Shaping a minibinder for a calcium-binding protein from Methylococcaceae

A phenylalanine lies exposed on the strands of this target, a calcium-binding protein from Methylococcaceae. With a second phenylalanine and an isoleucine, it forms an oily patch on a surface rich in aspartate and glycine. All structures and binding changes described here are computed, not measured.

The target sequence, possibly one domain of the protein: MKTKILTGCYAFTLMLSAQPMAWAADINCADASAPKGKIPMCDGVPATCVGTGEDDYIVGSDGDDVIYAGNGNDEVYAGDGNDIVCGGNGDDMLDSGIGDNTLLGGNGDDYLSGSRRSEDRDILIGGNGDDTLHAHPGDDTLYGDRGDDFVGAGPGDDNASGGPGDDFLGGGPGDDILDGGTGTDSCISGPRRDDDTVTNCE

The starting 75-residue binder: DEVEELGEKLVKEFKDFLEKNPNAPGVTVMKLMRKLFKKLSDKAKESGENHDDLFEKLMDDLGEAFREWQEKKHQ

Predicted starting complex, target first:
């Protein structure tokens, strides 16, 4: 473990240049060779960056990535670009970064965080397990799927479904479509509710 | 407003937990976030008033704190 002594303005400037996690990553998709052998699919697209069967820390490139994190409790920061990210098995944390992203949690209790830019449109799919989805601003699409999920759509005109299980859905500001699905679901339509559609909520 | 006061307290509680537990499993932290949000939701339902702005603010504040905590964990 090297000393974390940062010196002078140069080191401080590098921290501000939006490279906060690249030097600590176990896997950096910008430096990865093309996957070899049988390439796993993420949302029907061949992965360009593949994790291991262990708990990985993965940082995407500045371009469009297709990241398959694999087994283990993984943490993925996809970065800039329109990314597709699959957590796989295990309790994963997926941060899409900026762009129009698609996040698939897979199996396990996952945390999915979309783009914080209002013009970006994300798709977040929890999968199996008790998942937490936070799309942030944008016109987003969220599926909790199986399990007791927490779905926060954020600002924008969102489409959110809890799926099977006892889910919690928050629409946020904007014209939202919320469907709790099956089970006992709680829905909160949002602070400026105009034309929201809320179904299958208790 | 009791709901707003609760929201502020929950954010502080979460941030204090993160600061004291730099090596907690991510799943444990995610489940705490979910519990805190449910707490605010239940309180807001009791009030009978619309507090949707407070829910959005809670999601943003907890999410930002969680992201910052994860970044420090991996430095």
């Amino acid at each position: 473990m090297k000393t974390k002594i940062l010196t002078g303005c140069y080191a401080f400037t590098l921290m501000l240049s939006a490279q906060p996690m690249a030097w600590a990553a176990d896997i950096n998709c910008a430096d990865a060779s093309a996957p070899k052998g049988k390439i796993p699919m993420c949302d029907g697209v061949p992965a360009t960056c593949v994790g291991t069967g262990e708990d990985d820390y993965i940082v995407g490139s500045d371009g469009d990535d297709v990241i398959y994190a694999g087994n283990g409790n993984d943490e993925v920061y996809a970065g800039d670009g329109n990314d597709i990210v699959c957590g796989g098995n295990g309790d994963d944390m997926l941060d899409s970064g900026i762009g129009d992203n698609t996040l698939l949690g897979g199996n396990g209790d996952d945390y999915l965080s979309g783009s914080r830019r209002s013009e970006d449109r994300d798709i977040l799919i929890g999968g199996n397990g008790d998942d937490t989805l936070h799309a942030h601003p944008g016109d987003d699409t969220l599926y909790g799927d199986r399990g007791d999920d927490f779905v926060g759509a954020g600002p924008g005109d969102d489409n959110a479904s809890g799926g099977p299980g006892d889910d919690f859905l928050g629409g946020g500001p904007g014209d939202d479509i919320l469907d709790g699905g099956t089970g006992t679901d709680s829905c909160i339509s949002g602070p400026r509710r105009d034309d929201d559609t809320v179904t299958n909520c208790e | 407003d009791e709901v707003e006061e609760l929201g502020e307290k929950l954010v502080k509680e979460f941030k204090d937990f993160l600061e004291k537990n730099p090596n907690a499993p991510g799943v444990t932290v995610m489940k705490l976030m979910r519990k805190l949000f449910k707490k605010l939701s239940d309180k807001a339902k009791e009030s009978g008033e619309n507090h949707d702005d407070l829910f959005e603010k809670l999601m943003d504040d907890l999410g930002e704190a969680f992201r910052e905590w994860q970044e420090k964990k991996h430095q």

The binder faces the target with its second and third helices. Its F37 and F55 meet the patch of target F150, F168 and I188, while its M30, M33 and F66 surround target Y111. Each round mutates the best design so far and is compared with it.

What does M30F do in the second helix? It scores about the same as the start and is not kept. The methionine rests against target D110 and Y111. The variant cannot be placed reliably, so what the stiffer ring touches is unknown.

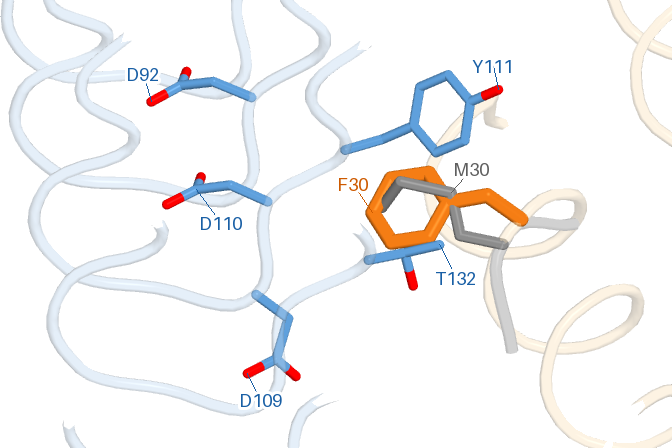
M30F near target D110 and Y111, with the old side chain gray, the new one orange and target residues blue. In every panel, a dashed line is a polar contact in that particular model; the text counts only contacts that most of the models share.

How does F66L fare in the third helix? It comes out ahead in the prediction and is carried forward. Phenylalanine touches target M93 and Y111, whereas leucine touches only Y111 in this model. The binder shifts and its K73 gains a salt bridge to target E75, so the smaller side chain may let the helix settle more favorably.

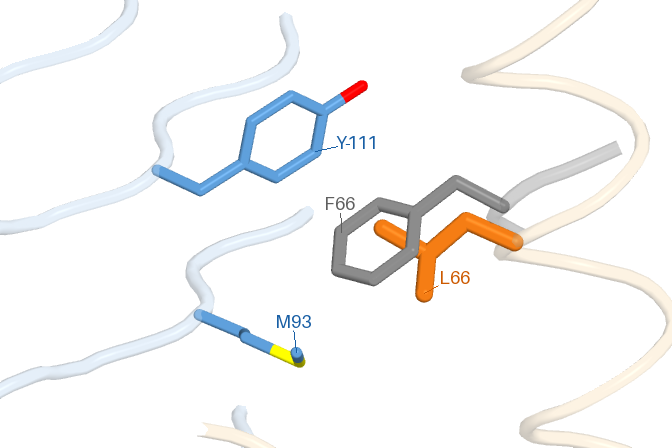
F66L beside target M93 and Y111.

What if D52Q and D60R replace two acids in the third helix? Predicted binding hardly changes, and neither is kept. Glutamine still lies against target I188 and its neighboring loops, but loses hydrogen bonds to the backbone of target G172 and G190. Arginine only grazes target H134, to which D60 hydrogen-bonds. A new contact between binder E71 and target W23 may offset these losses.

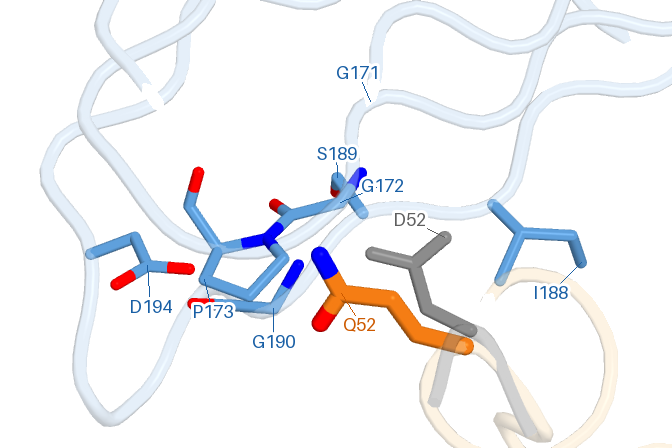
D52Q among target G172, I188, S189 and G190.

What follows from H74M, at the end of the third helix? The variant scores far below the best design so far and is dropped. Histidine leans on target Y57 and hydrogen-bonds to target E75. Methionine cannot donate that bond, a plausible cause, although the variant has no dependable modelled position.

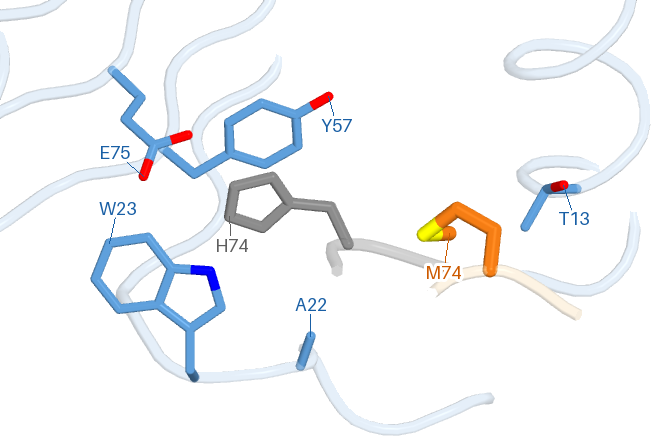
H74M laid onto the earlier design's pose, near target Y57 and E75.

Does shortening a third-helix acid with E64D matter? It is predicted to strengthen binding and is kept. Glutamate only brushes target R116, while aspartate forms a salt bridge with it. The charge is unchanged, so the benefit probably comes from where the shorter side chain holds it.

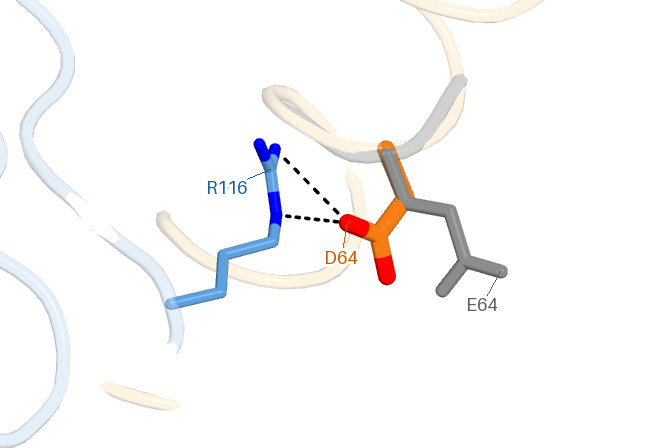
E64D beside target R116.

What about adding a hydroxyl with F55Y? The modelled interaction gets weaker, so phenylalanine stays. Either ring reaches from the third helix to target F168, but with tyrosine, binder E56 loses contact with target G154. The polar hydroxyl may sit poorly at the oily patch and disturb its surroundings.

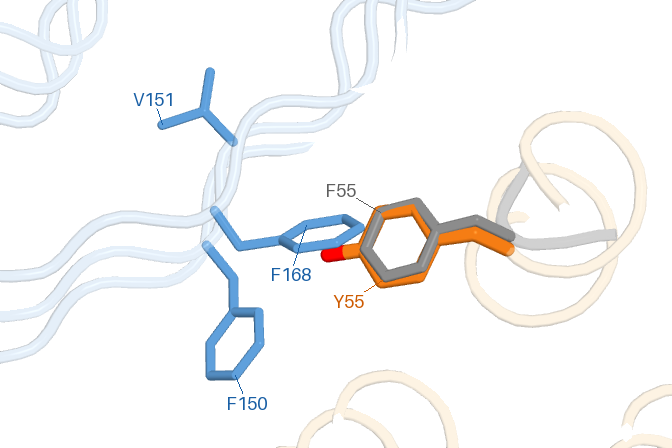
F55Y near target F150, V151 and F168.

How does the design respond to D52V? It is expected to be a stronger binder, and valine is retained. The aspartate's hydrogen bond to the backbone of target G172 goes, but valine lies against target I188, S189, G190 and P191, and binder K45 gains a hydrogen bond to target S186. A compact nonpolar group seems to suit this spot better than a charge.

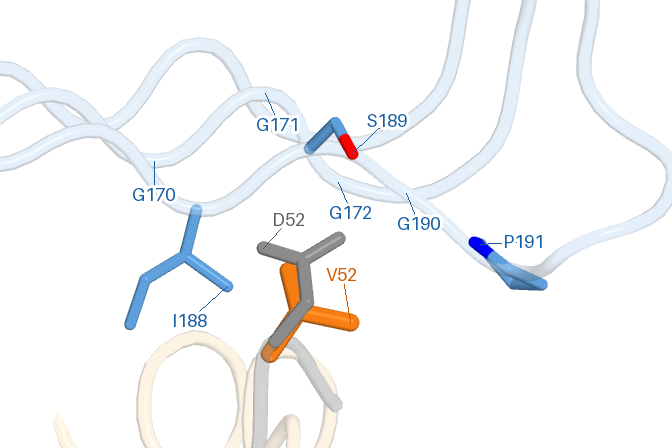
D52V near target G172, I188, G190 and P191.

What happens when R67E reverses a third-helix charge and Q75Y changes the binder's tip? The pair comes out far behind in the prediction and is discarded. R67 forms a salt bridge with target D95 despite the nearby positive charge of target R116. Glutamate pairs with R116 instead, the binder shifts, and its Q70 loses a hydrogen bond to target E75. The tyrosine makes only glancing contact where glutamine has no steady partner. Losing the D95 bridge may be the cost, but neither mutation is tested alone.

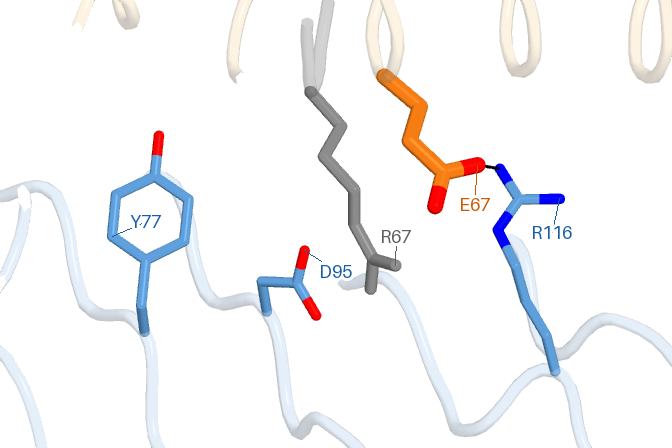
R67E among target Y77, D95 and R116.

Where do D60N and K73R leave the third helix? Together they are predicted to weaken binding and are set aside. Asparagine keeps the hydrogen bond to target H134, and arginine keeps the salt bridge to target E75. Binder H74 trades packing against target E75 for target W23, and binder N23 meets target P20. These changes do not clearly explain the result.

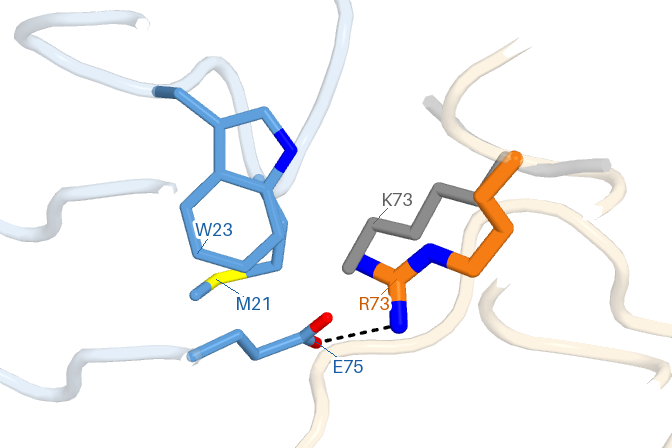
K73R near target M21, W23 and E75.

What do the adjacent tyrosines of L66Y and R67Y bring? The modelled interaction gets much weaker, and both are dropped. In the best design so far, L66 touches target M93 and Y111, and R67 pairs with target D95. No trustworthy pose emerges for the variant, so crowding and the missing charge are only possible causes.

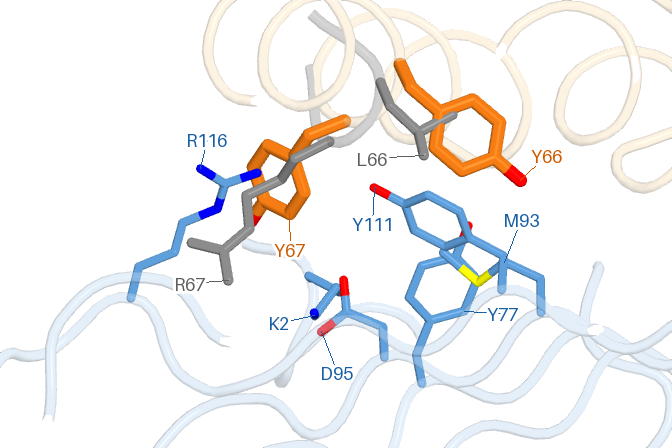
L66Y and R67Y near target M93, D95, Y111 and R116.

How do M30Y and K45T play out in the second helix? This round scores far below the best design so far, which stands. Methionine covers target D91, D92, M93 and Y111, while tyrosine keeps only Y111 of these and hydrogen-bonds to the backbone of target D109 and D110. Threonine loses the lysine's hydrogen bond to target S186. Elsewhere, binder K31 gains a salt bridge to target D91, and binder H74 loses packing against target E75. The new polar contacts apparently cannot repay the losses.

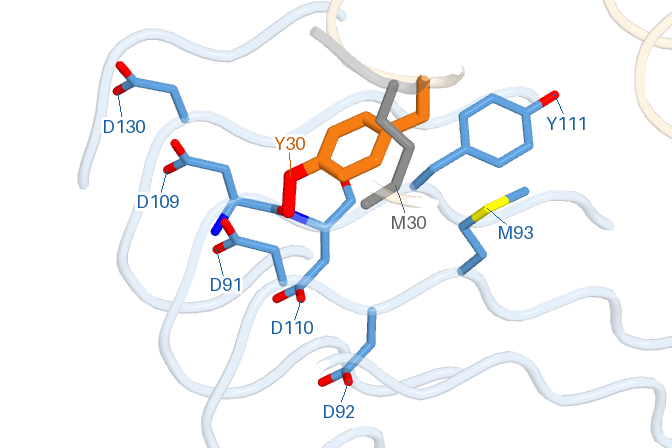
M30Y among target D91, M93, D109, D110 and Y111.

And M33F, one turn along that helix? It comes out behind in the prediction and is not kept. Methionine rests on target Y111, but phenylalanine meets target T132 instead, and binder M30 loses contact with target D91. A flexible chain may fit against Y111 more easily than a rigid ring.

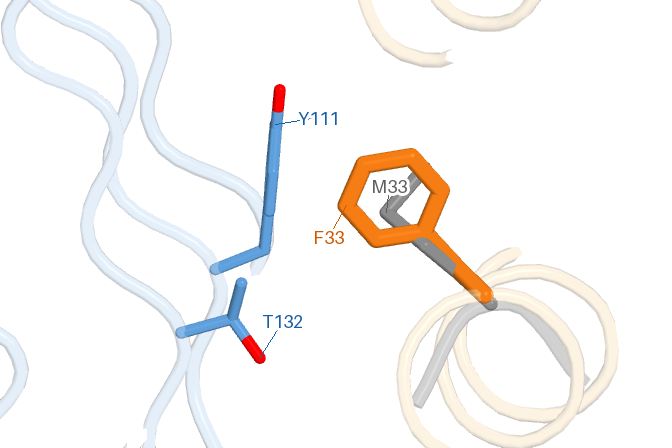
M33F beside target Y111 and T132.

What is the effect of two leucines, G63L and Q75L? The variant is expected to be a much weaker binder and is rejected. G63, in the third helix, lightly touches target Y111 and R116, while the terminal Q75 has no steady partner. There may be no room for leucine at 63, but the variant gives no reliable structure to check.

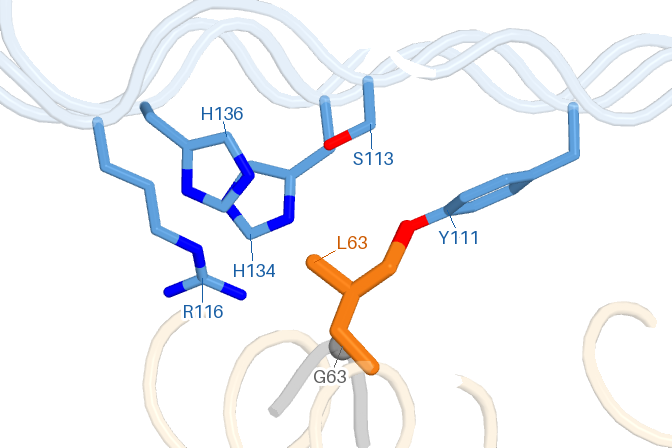
G63L near target Y111, R116 and H134.

What comes of enlarging two second-helix residues with G26N and A44I? The pair scores above the best design so far and is carried forward. Where glycine scarcely reaches target E75 and M93, asparagine hydrogen-bonds to the first and lies against the second. Isoleucine reaches target I188, where alanine has no lasting contact. Binder K45 now rests on target F168 and S186, and binder M30 trades target Y111 for D110. Either mutation, or both, may help by filling unused space.

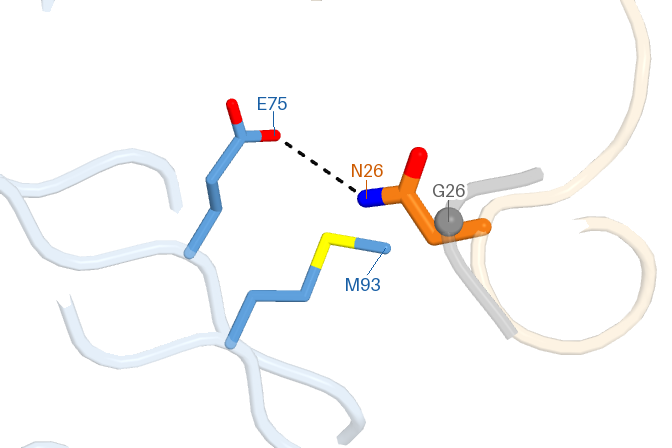
G26N beside target E75 and M93.

What if F37L and F55W redistribute bulk over the oily patch? The modelled interaction gets stronger, and both stay. Leucine keeps contact with target F150 but gives up target T132. Tryptophan keeps target F150 and F168, adds I188, and hydrogen-bonds to the backbone of target V151. Binder I44 also reaches target F168, though binder N50 loses a hydrogen bond to target G190. The smaller residue may make room for the larger, but their contributions cannot be separated.

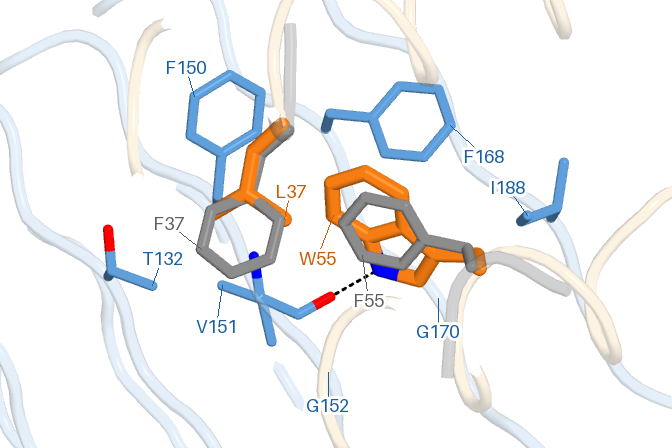
F37L and F55W near target F150, V151, F168 and I188.

How do R34D and M59Y fare, one on each contact helix? They are predicted to weaken binding greatly and are discarded. R34 hydrogen-bonds to target T132 and the backbone of target D130, D131 and D148, while M59 lies against target T132 and H134. The variant's position is uncertain. Aspartate would probably be repelled by this acidic stretch, though the bulky tyrosine could also contribute.

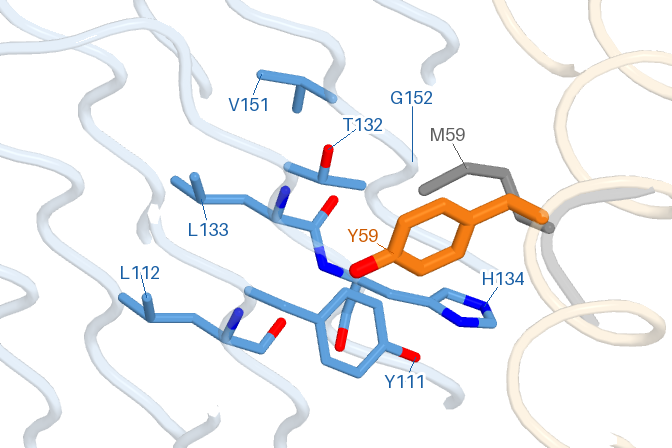
M59Y laid onto the earlier design's pose, near target T132, H134 and G152.

What does W55F do in company with Q70R? The prediction is about level, so neither is adopted. Phenylalanine keeps the oily contacts and adds target G170, but loses the bond to target V151. At third-helix position 70, arginine replaces hydrogen bonds to target E75 and Y77 with salt bridges to target E75 and D95. Binder E56 and M59 each lose a hydrogen bond, so gains and losses may cancel.

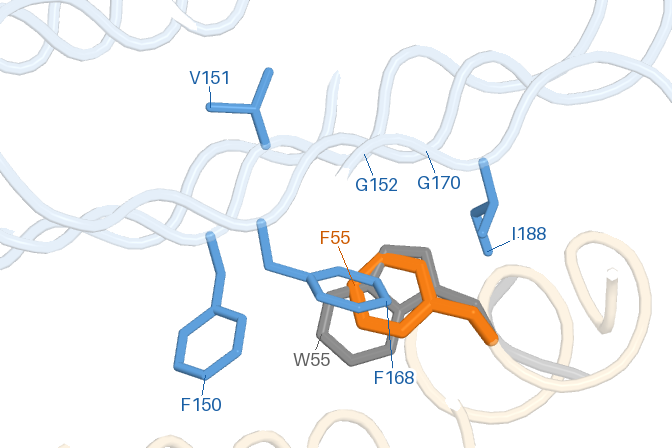
W55F among target F150, V151, F168, G170 and I188.

Which design is best overall? The one carrying G26N, F37L, A44I, D52V, F55W, E64D and F66L comes out far ahead of the start in the prediction, with a confidently modelled interface.

Its sequence: DEVEELGEKLVKEFKDFLEKNPNAPNVTVMKLMRKLLKKLSDKIKESGENHVDLWEKLMDDLGDALREWQEKKHQ

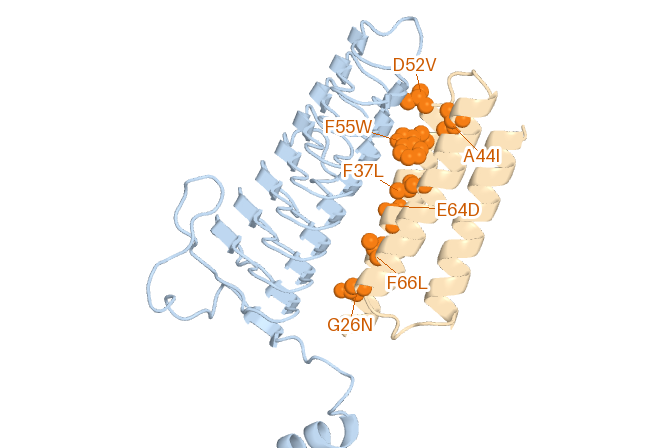
The final complex, with the target pale blue, the binder pale orange and side chains that differ from the start as orange spheres.

What does this target want from a binder? The predictions favor nonpolar cover for target F150, F168 and I188, supplied by binder L37, I44, V52 and tryptophan, or perhaps phenylalanine, at 55. Around target M93 and Y111, they favor leucine at 66 and methionine at 33, with methionine also serving at 30. Polar contacts complete the favored interface: binder R34 at the acidic stretch of backbone, D60 at target H134, D64 at target R116, R67 at target D95, and binder N26, Q70, K73 and H74 around target E75.

The predictions argue against tyrosine at binder position 55, phenylalanine at 33 and methionine at 74. Less certainly, because the mutations come in pairs, they also discourage replacing R34, K45 or R67, combining D60N with K73R, putting leucine at 63, and placing tyrosine at 30, 59 or 66.